The target is a Roadblock/LAMTOR2 domain-containing protein. Its binding site is a largely hydrophobic helical surface with polar and charged residues at either end, bordered by strands and loops.

Target sequence: MEYERTNILDRIFSMSSAVRYAAIYRNGELTSRQRDNVGGASSSESDKYEELFVNPALLTLIRQRGNLDCGGAHSLVVRYGNFYQLVVDLPGGHVSVCFELGSNPLDYADAVRAIFDED

The starting binder is a nanobody (VHH): QVQLVESGGGSVQAGGSLRLSCAASGQTFSIVTAGWFRQAPGKEREGVAALDADRGNTYYADSVKGRFTVSLDNAKNTVYLQMNSLKPEDTALYYCAAIVLLLSGGLILGIDQYWGQGTQVTVSA

This is the structural model for those sequences.
């Protein structure tokens, strides 16, 4: 539901003023939000490609590796030139959160995942 | 390495249907994500439909929801786009894209993305 995802995105953006973008791709639905006036912003179509193609493929790779003998996959962090991206594996998809440089995305990985543990 | 070849494009009147195919071939691989983009003259390329083969997620742009269906036949390594109730606004060059795991002897040799050359869809009023 769009209202439910709006509430989730509000919670993610409230975690830190360093959050610049968040997206939820789960159960066949992609919802995203970008903070106004971010520097070095990527385009909406490249963000869509990231969430539909790139992040699911990266998660597939680390899930396959992790299931072998590392306890599965939880999340990954990518340092891009302009920002960090935290991608957290979820049942039925993933959530991604981009942070301004100077923030540590690992401080938020468990908190982000915990949002989706609530029923 | 891996090559994607689209087919099934053509001309159709509004309200008609077309089925696009995107056949992947080459060294041993497994398709991880795949989908379709389109570009009309003078417009930016836009994502139309996508699927995540591992999770089973499918995505559709709002402009095509309920009319288009993306699917993957793993046995044929072919991605399809069923396009129903076509409109003149659907006229565009349609590209297939996929991210694959390259495999040998059960080992992952790499991960890479591939694009097809495109197939034209023209919908007349």

Residues are numbered sequentially along each chain, without an antibody numbering scheme, and all mutations are in the binder. Every structure and every change in binding described here is a computational estimate, not a measurement.

Round 1 introduces A50S/R55N/I111T. In the starting design, A50 in CDR2 rests on target L52 and F53, and I111 in CDR3 on target A57. Binder R55 forms a salt bridge with target D89 and a hydrogen bond to the L90 backbone, close to the like charge of target R63. The variant is predicted to bind much more weakly. It cannot be placed reliably on the target, so no contacts are available to explain the loss.

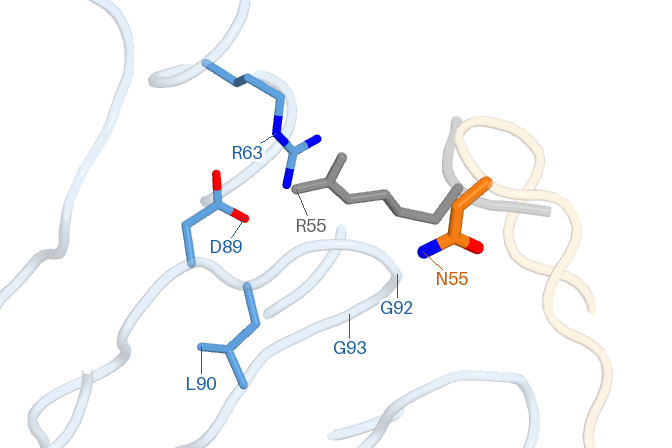
R55N near target R63, D89 and L90, with the old side chain in gray, the new one in orange and target residues in blue. These views use one predicted model apiece and draw its polar contacts as dashes; the text goes by what most predictions agree on, which may be fewer bonds.

Round 2 tests V32A, shortening a CDR1 side chain that lies against target A57 and T60. This design is predicted to bind more tightly and becomes the parent sequence. Alanine keeps both contacts, and neighboring T33 now reaches target A57. The smaller residue probably lets CDR1 settle closer to the helix.

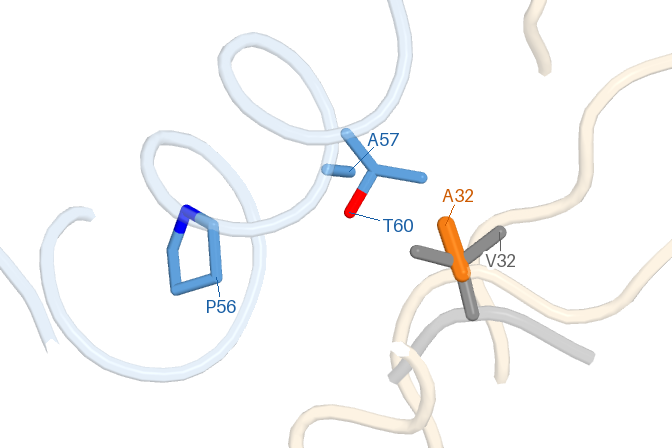
V32A beside target P56, A57 and T60.

Round 3 combines S30E/I111L/Q113E. Binder S30 has no stable partner, I111 touches target A57, and Q113 hydrogen-bonds to target Y49. Tighter binding is predicted, and all three mutations are carried forward. E30 gains a hydrogen bond to target Q64, L111 spreads across target A57, L58 and L61, and E113 preserves the bond to Y49. Either the new polar contact or the broader hydrophobic coverage could account for the gain.

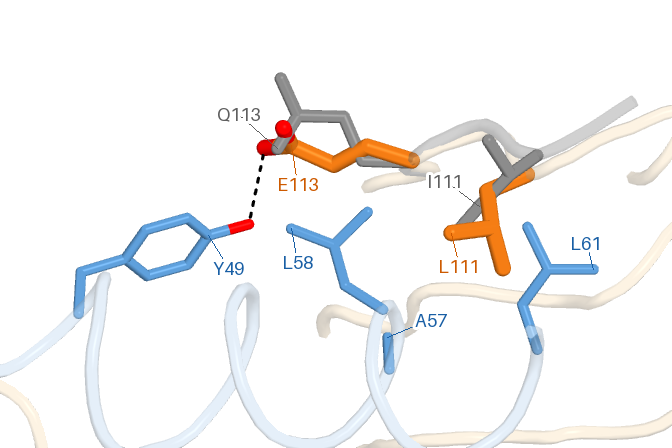
I111L and Q113E with target Y49, A57, L58 and L61.

In round 4, N57G removes a CDR2 side chain that sits against target Y25 and hydrogen-bonds to the backbone of target N27, G28 and G92. The mutant is predicted to bind more weakly than the parent sequence. Glycine only grazes Y25, and binder D52 loses contact with target P56. The asparagine amide appears to tie CDR2 to two target loops, which glycine cannot do.

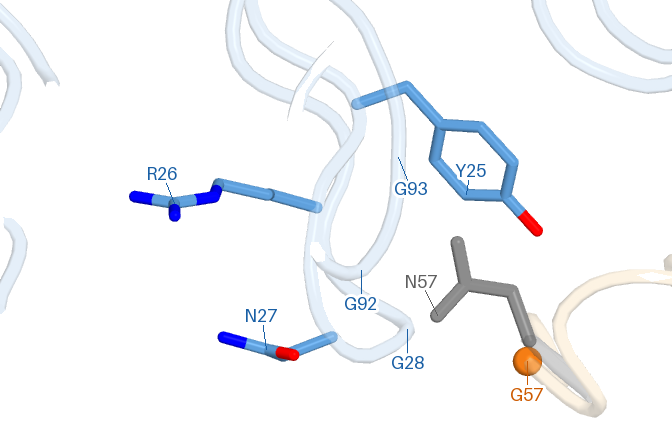
N57G among target Y25, N27, G28 and G92.

Round 5 makes E30I/D52S/L111F. Binder E30 bonds to target Q64, D52 contacts target P56, and L111 covers target A57, L58 and L61. Predicted binding is much weaker. F111 reaches the same residues as leucine, but I30 and S52 hardly meet their partners, and binder D54 loses its packing against target T60. These losses plausibly outweigh new contacts made by binder L101 and I108, although the phenylalanine may also contribute to the decline.

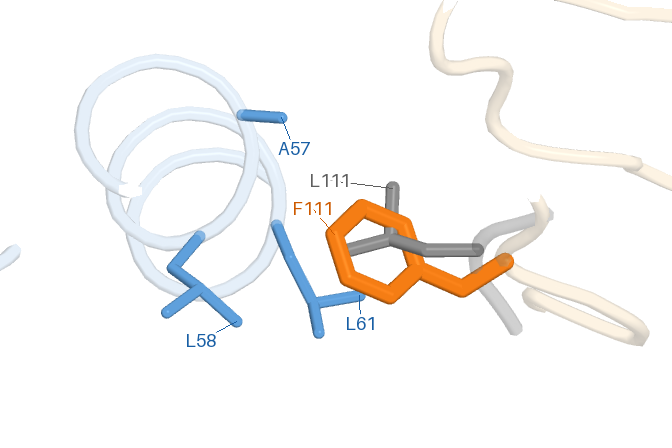
L111F against target A57, L58 and L61.

Round 6 applies A50G/R55S/L101I. Binder A50 lies on target L52 and F53, R55 engages target D89 and the L90 backbone, and L101 touches target L61. The combination is predicted to bind much more weakly. Neither G50 nor S55 holds a stable contact, I101 only brushes target T60 and Q64, and binder Y59 loses target Y25 and L30. Shortening two CDR2 side chains likely loosens that loop, removing both nonpolar packing and a salt bridge.

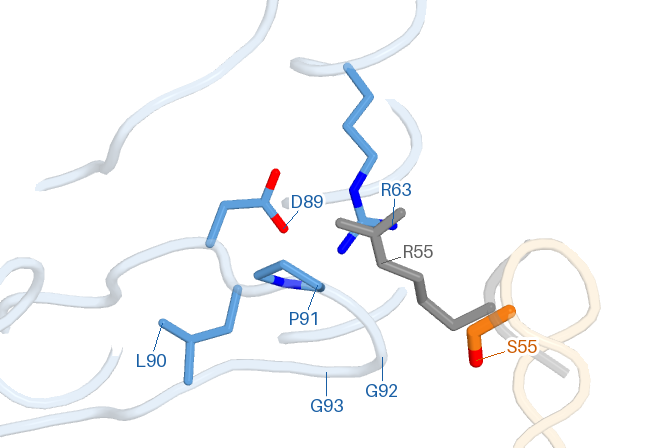
R55S near target R63, D89 and L90.

Round 7 brings in A50Y/A53P/S104R. Of the original residues, only A50 steadily touches the target, at L52 and F53. The resulting design is predicted to bind more tightly and replaces the parent sequence. Y50 contacts the same pair, while P53 and R104 find no stable partners. New hydrogen bonds join the binder's G47 backbone to target E45, and binder R55 to the target's P56 backbone, although binder E46 now sits near the like charge of E45. The tyrosine ring may fill the space over L52 and F53 better, and proline may stiffen CDR2, but their effects are not separated.

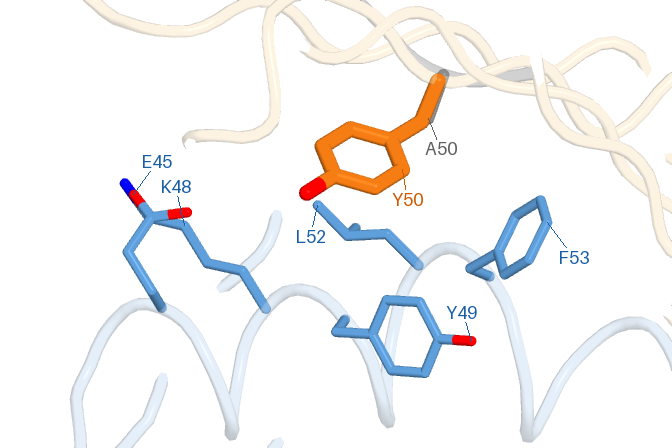
A50Y with target E45, K48, Y49, L52 and F53.

Round 8 restores three starting residues through Y50A/L111I/E113Q. In the parent sequence, Y50 covers target L52 and F53, L111 meets target L58 and L61, and E113 bonds to target Y49 and touches F53. Much weaker binding is predicted. A50 keeps the same partners and Q113 keeps the hydrogen bond, but I111 reaches only target A57, and binder R55 loses its bonds to target P56 and T60. Less hydrophobic burial at two separate places is a likely cause.

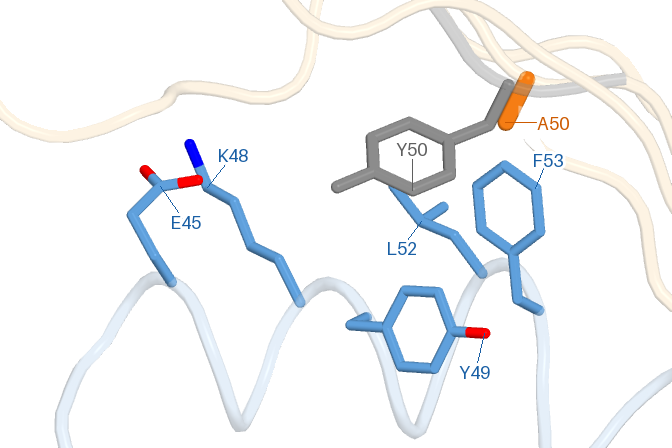
Y50A beside target Y49, L52 and F53.

Round 9 examines Y50A/P53A/L109I. Binder Y50 rests on target L52 and F53, whereas P53 and L109 have no lasting contacts. This variant is predicted to bind more weakly. Alanine still touches both target residues, but the bonds from binder G47 to target E45 and from R55 to target P56 disappear. Because R104 is retained, the result suggests that Y50, P53 or both contribute to the gain in round 7, though L109I may have its own effect.

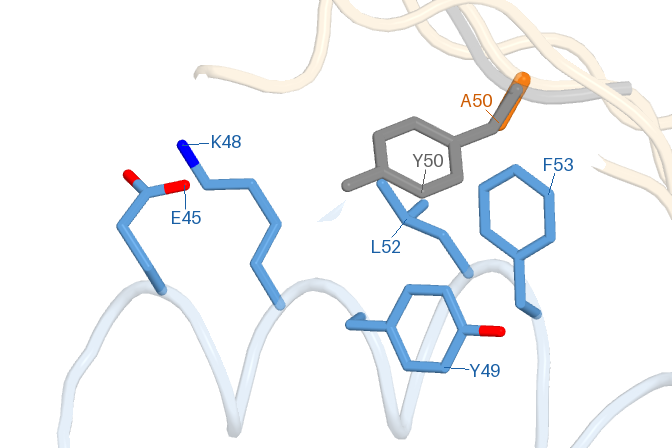
Y50A with target E45, K48, L52 and F53.

Round 10 introduces G35L/D54K/N57D. Binder G35 just reaches target F53, D54 hydrogen-bonds to target T60 and forms a salt bridge with R63, and N57 bonds to the target's loop backbones. The design is predicted to bind far more weakly. L35 packs against target Y49 and F53, but K54 and D57 retain only glancing contacts. Lysine puts a positive charge where target R63 had an acidic partner, and the aspartate side chain cannot donate hydrogen bonds as asparagine does. Both changes probably hurt.

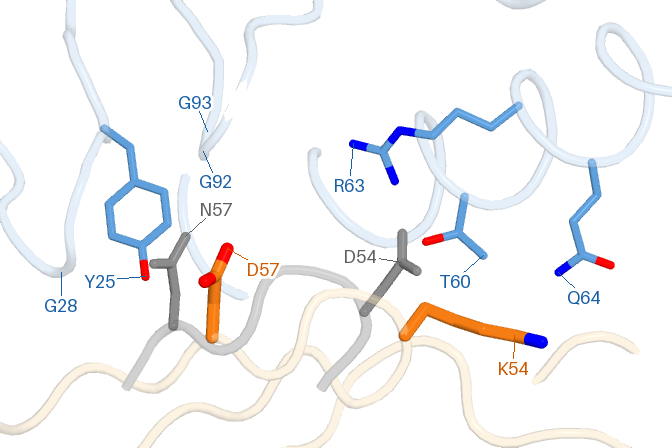
N57D and D54K with target Y25, G28, T60, R63 and G92.

Round 11 makes the single mutation Y59E, at a CDR2 residue spanning target Y25, L30, K48 and L52. Binding is predicted to weaken. Glutamate keeps Y25 and L52 but loses L30 and K48, forming no salt bridge with the lysine. This patch seems to suit a broad aromatic ring better than a complementary charge.

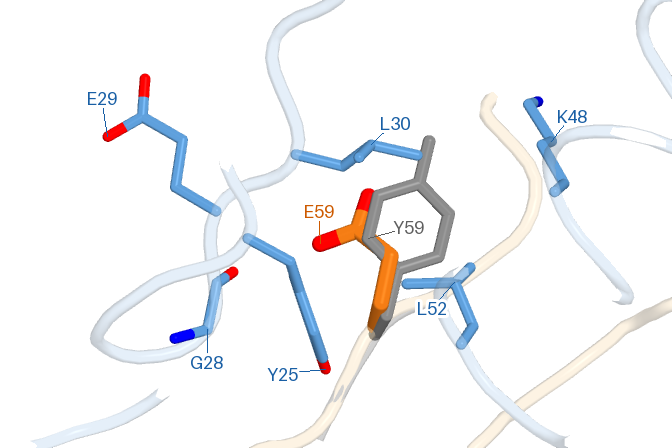
Y59E among target Y25, L30, K48 and L52.

Round 12 tests G35F/D54P/T58V. Binder G35 lightly touches target F53, D54 bonds to target T60 and R63, and T58 skims target Y25 and G28. The variant is predicted to bind more weakly. F35 lies against target Y49 and F53, but binder F37 loses Y49 and I99 loses target V54. V58 stays peripheral, and P54 makes neither of the aspartate's bonds. The added ring may merely displace existing packing while a polar anchor is lost.

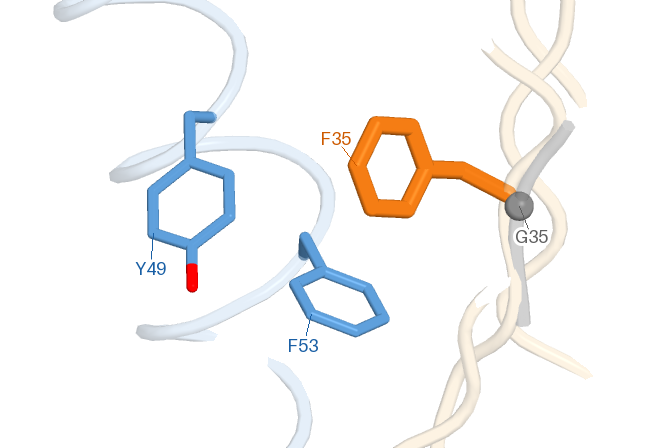
G35F next to target Y49 and F53.

Round 13 combines T33I/Y50F/A97Y, all at residues touching target F53. Binder T33 also hydrogen-bonds to that residue's backbone and contacts target P56 and A57, while Y50 also meets target L52. Predicted binding falls sharply. All three replacements still touch F53, but I33 loses the hydrogen bond and A57, F50 loses L52, and binder G47 no longer bonds to target E45. The missing hydroxyl groups, crowding by Y97, or both may be responsible.

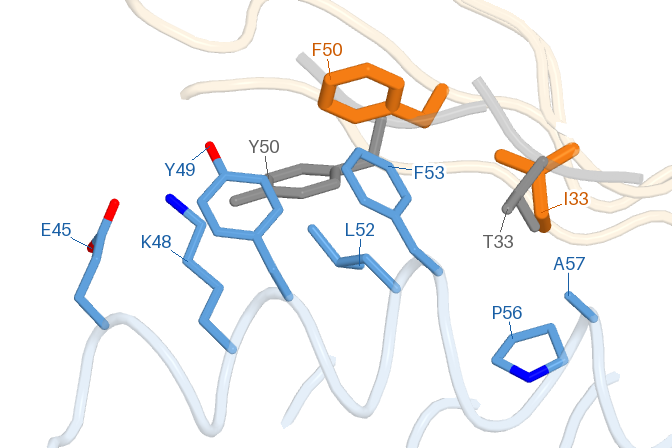
T33I and Y50F with target L52, F53, P56 and A57.

Round 14 applies T33I/D52Y/R55K. Binder T33 bonds to the target's F53 backbone, D52 grazes target P56, and R55 bonds to target T60 and the P56 backbone. This design is predicted to bind much more weakly. Y52 gains contacts with target Y25, L52 and P56, including a backbone hydrogen bond, and K55 pairs with target D89 and bonds to the L90 and G93 backbone. These additions apparently cannot replace the original bonds of T33 and R55, or the lost bond from binder N57 to target N27.

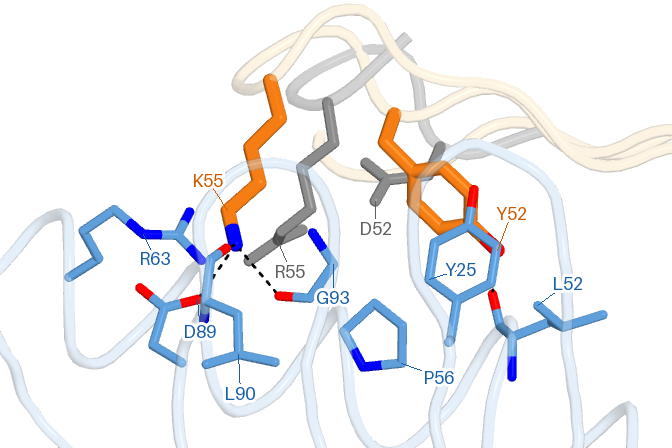
R55K and D52Y near target Y25, L52, P56, R63 and D89.

Round 15 makes D54Q/L101I/L111Y. Binder D54 bonds to target T60 and R63, L101 touches target L61, and L111 covers target L58 and L61. Weaker binding is predicted. I101 contacts T60 and L61, and Y111 spans target A57, L58 and L61 with a hydrogen bond to the L58 backbone. Q54, however, only leans on T60. Loss of the aspartate's bonds is a plausible cause, consistent with rounds 10 and 12, although position 54 is never changed alone.

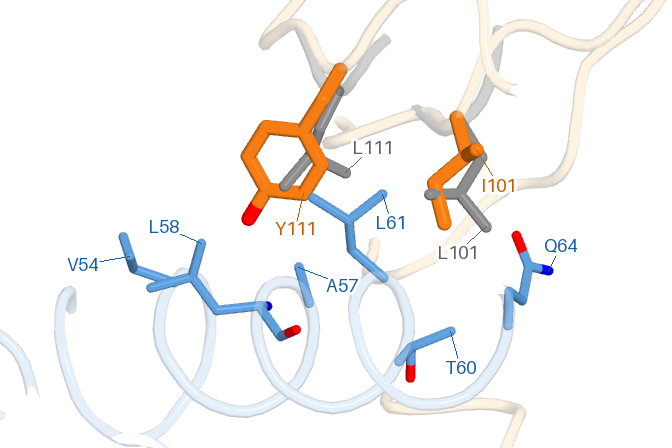
L111Y and L101I with target A57, L58, T60 and L61.

The best design comes from round 7 and carries S30E/V32A/A50Y/A53P/S104R/I111L/Q113E. Its interface is modelled with confidence, and it is predicted to bind much more tightly than the starting nanobody.

Final sequence: QVQLVESGGGSVQAGGSLRLSCAASGQTFEIATAGWFRQAPGKEREGVAYLDPDRGNTYYADSVKGRFTVSLDNAKNTVYLQMNSLKPEDTALYYCAAIVLLLRGGLILGLDEYWGQGTQVTVSA

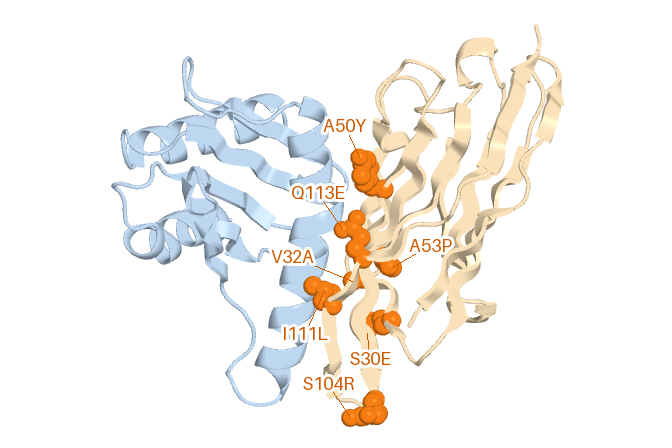
The final complex, with the target in pale blue, the binder in pale orange and side chains that differ from the start as orange spheres.

The predictions favor a binder that covers the target's hydrophobic stretch from L52 to L61 with closely fitting side chains. On the binder, this means a small alanine at 32, tyrosine at 50, and aliphatic CDR3 residues at 99, 101, 108 and 111, with leucine apparently preferred at 111. Aromatic Y59 extends the packing to target Y25 and L30. Polar residues appear to hold this surface in place: T33 and N57 bond to the target backbone, D54 pairs with target R63, R55 bonds to target P56 and T60, and E113 bonds to target Y49.

The evidence is most direct for binder A32, N57 and Y59, where single mutations isolate the effect; the other preferences are inferred from combinations and contacts. The predictions disfavor shortening the contacting CDR2 side chains, removing the negative charge at 54, and giving up the hydrogen-bond donors at 33 and 57. Extra bulk at binder positions 35, 52 or 97 does not rescue predicted binding in designs that lose these polar anchors.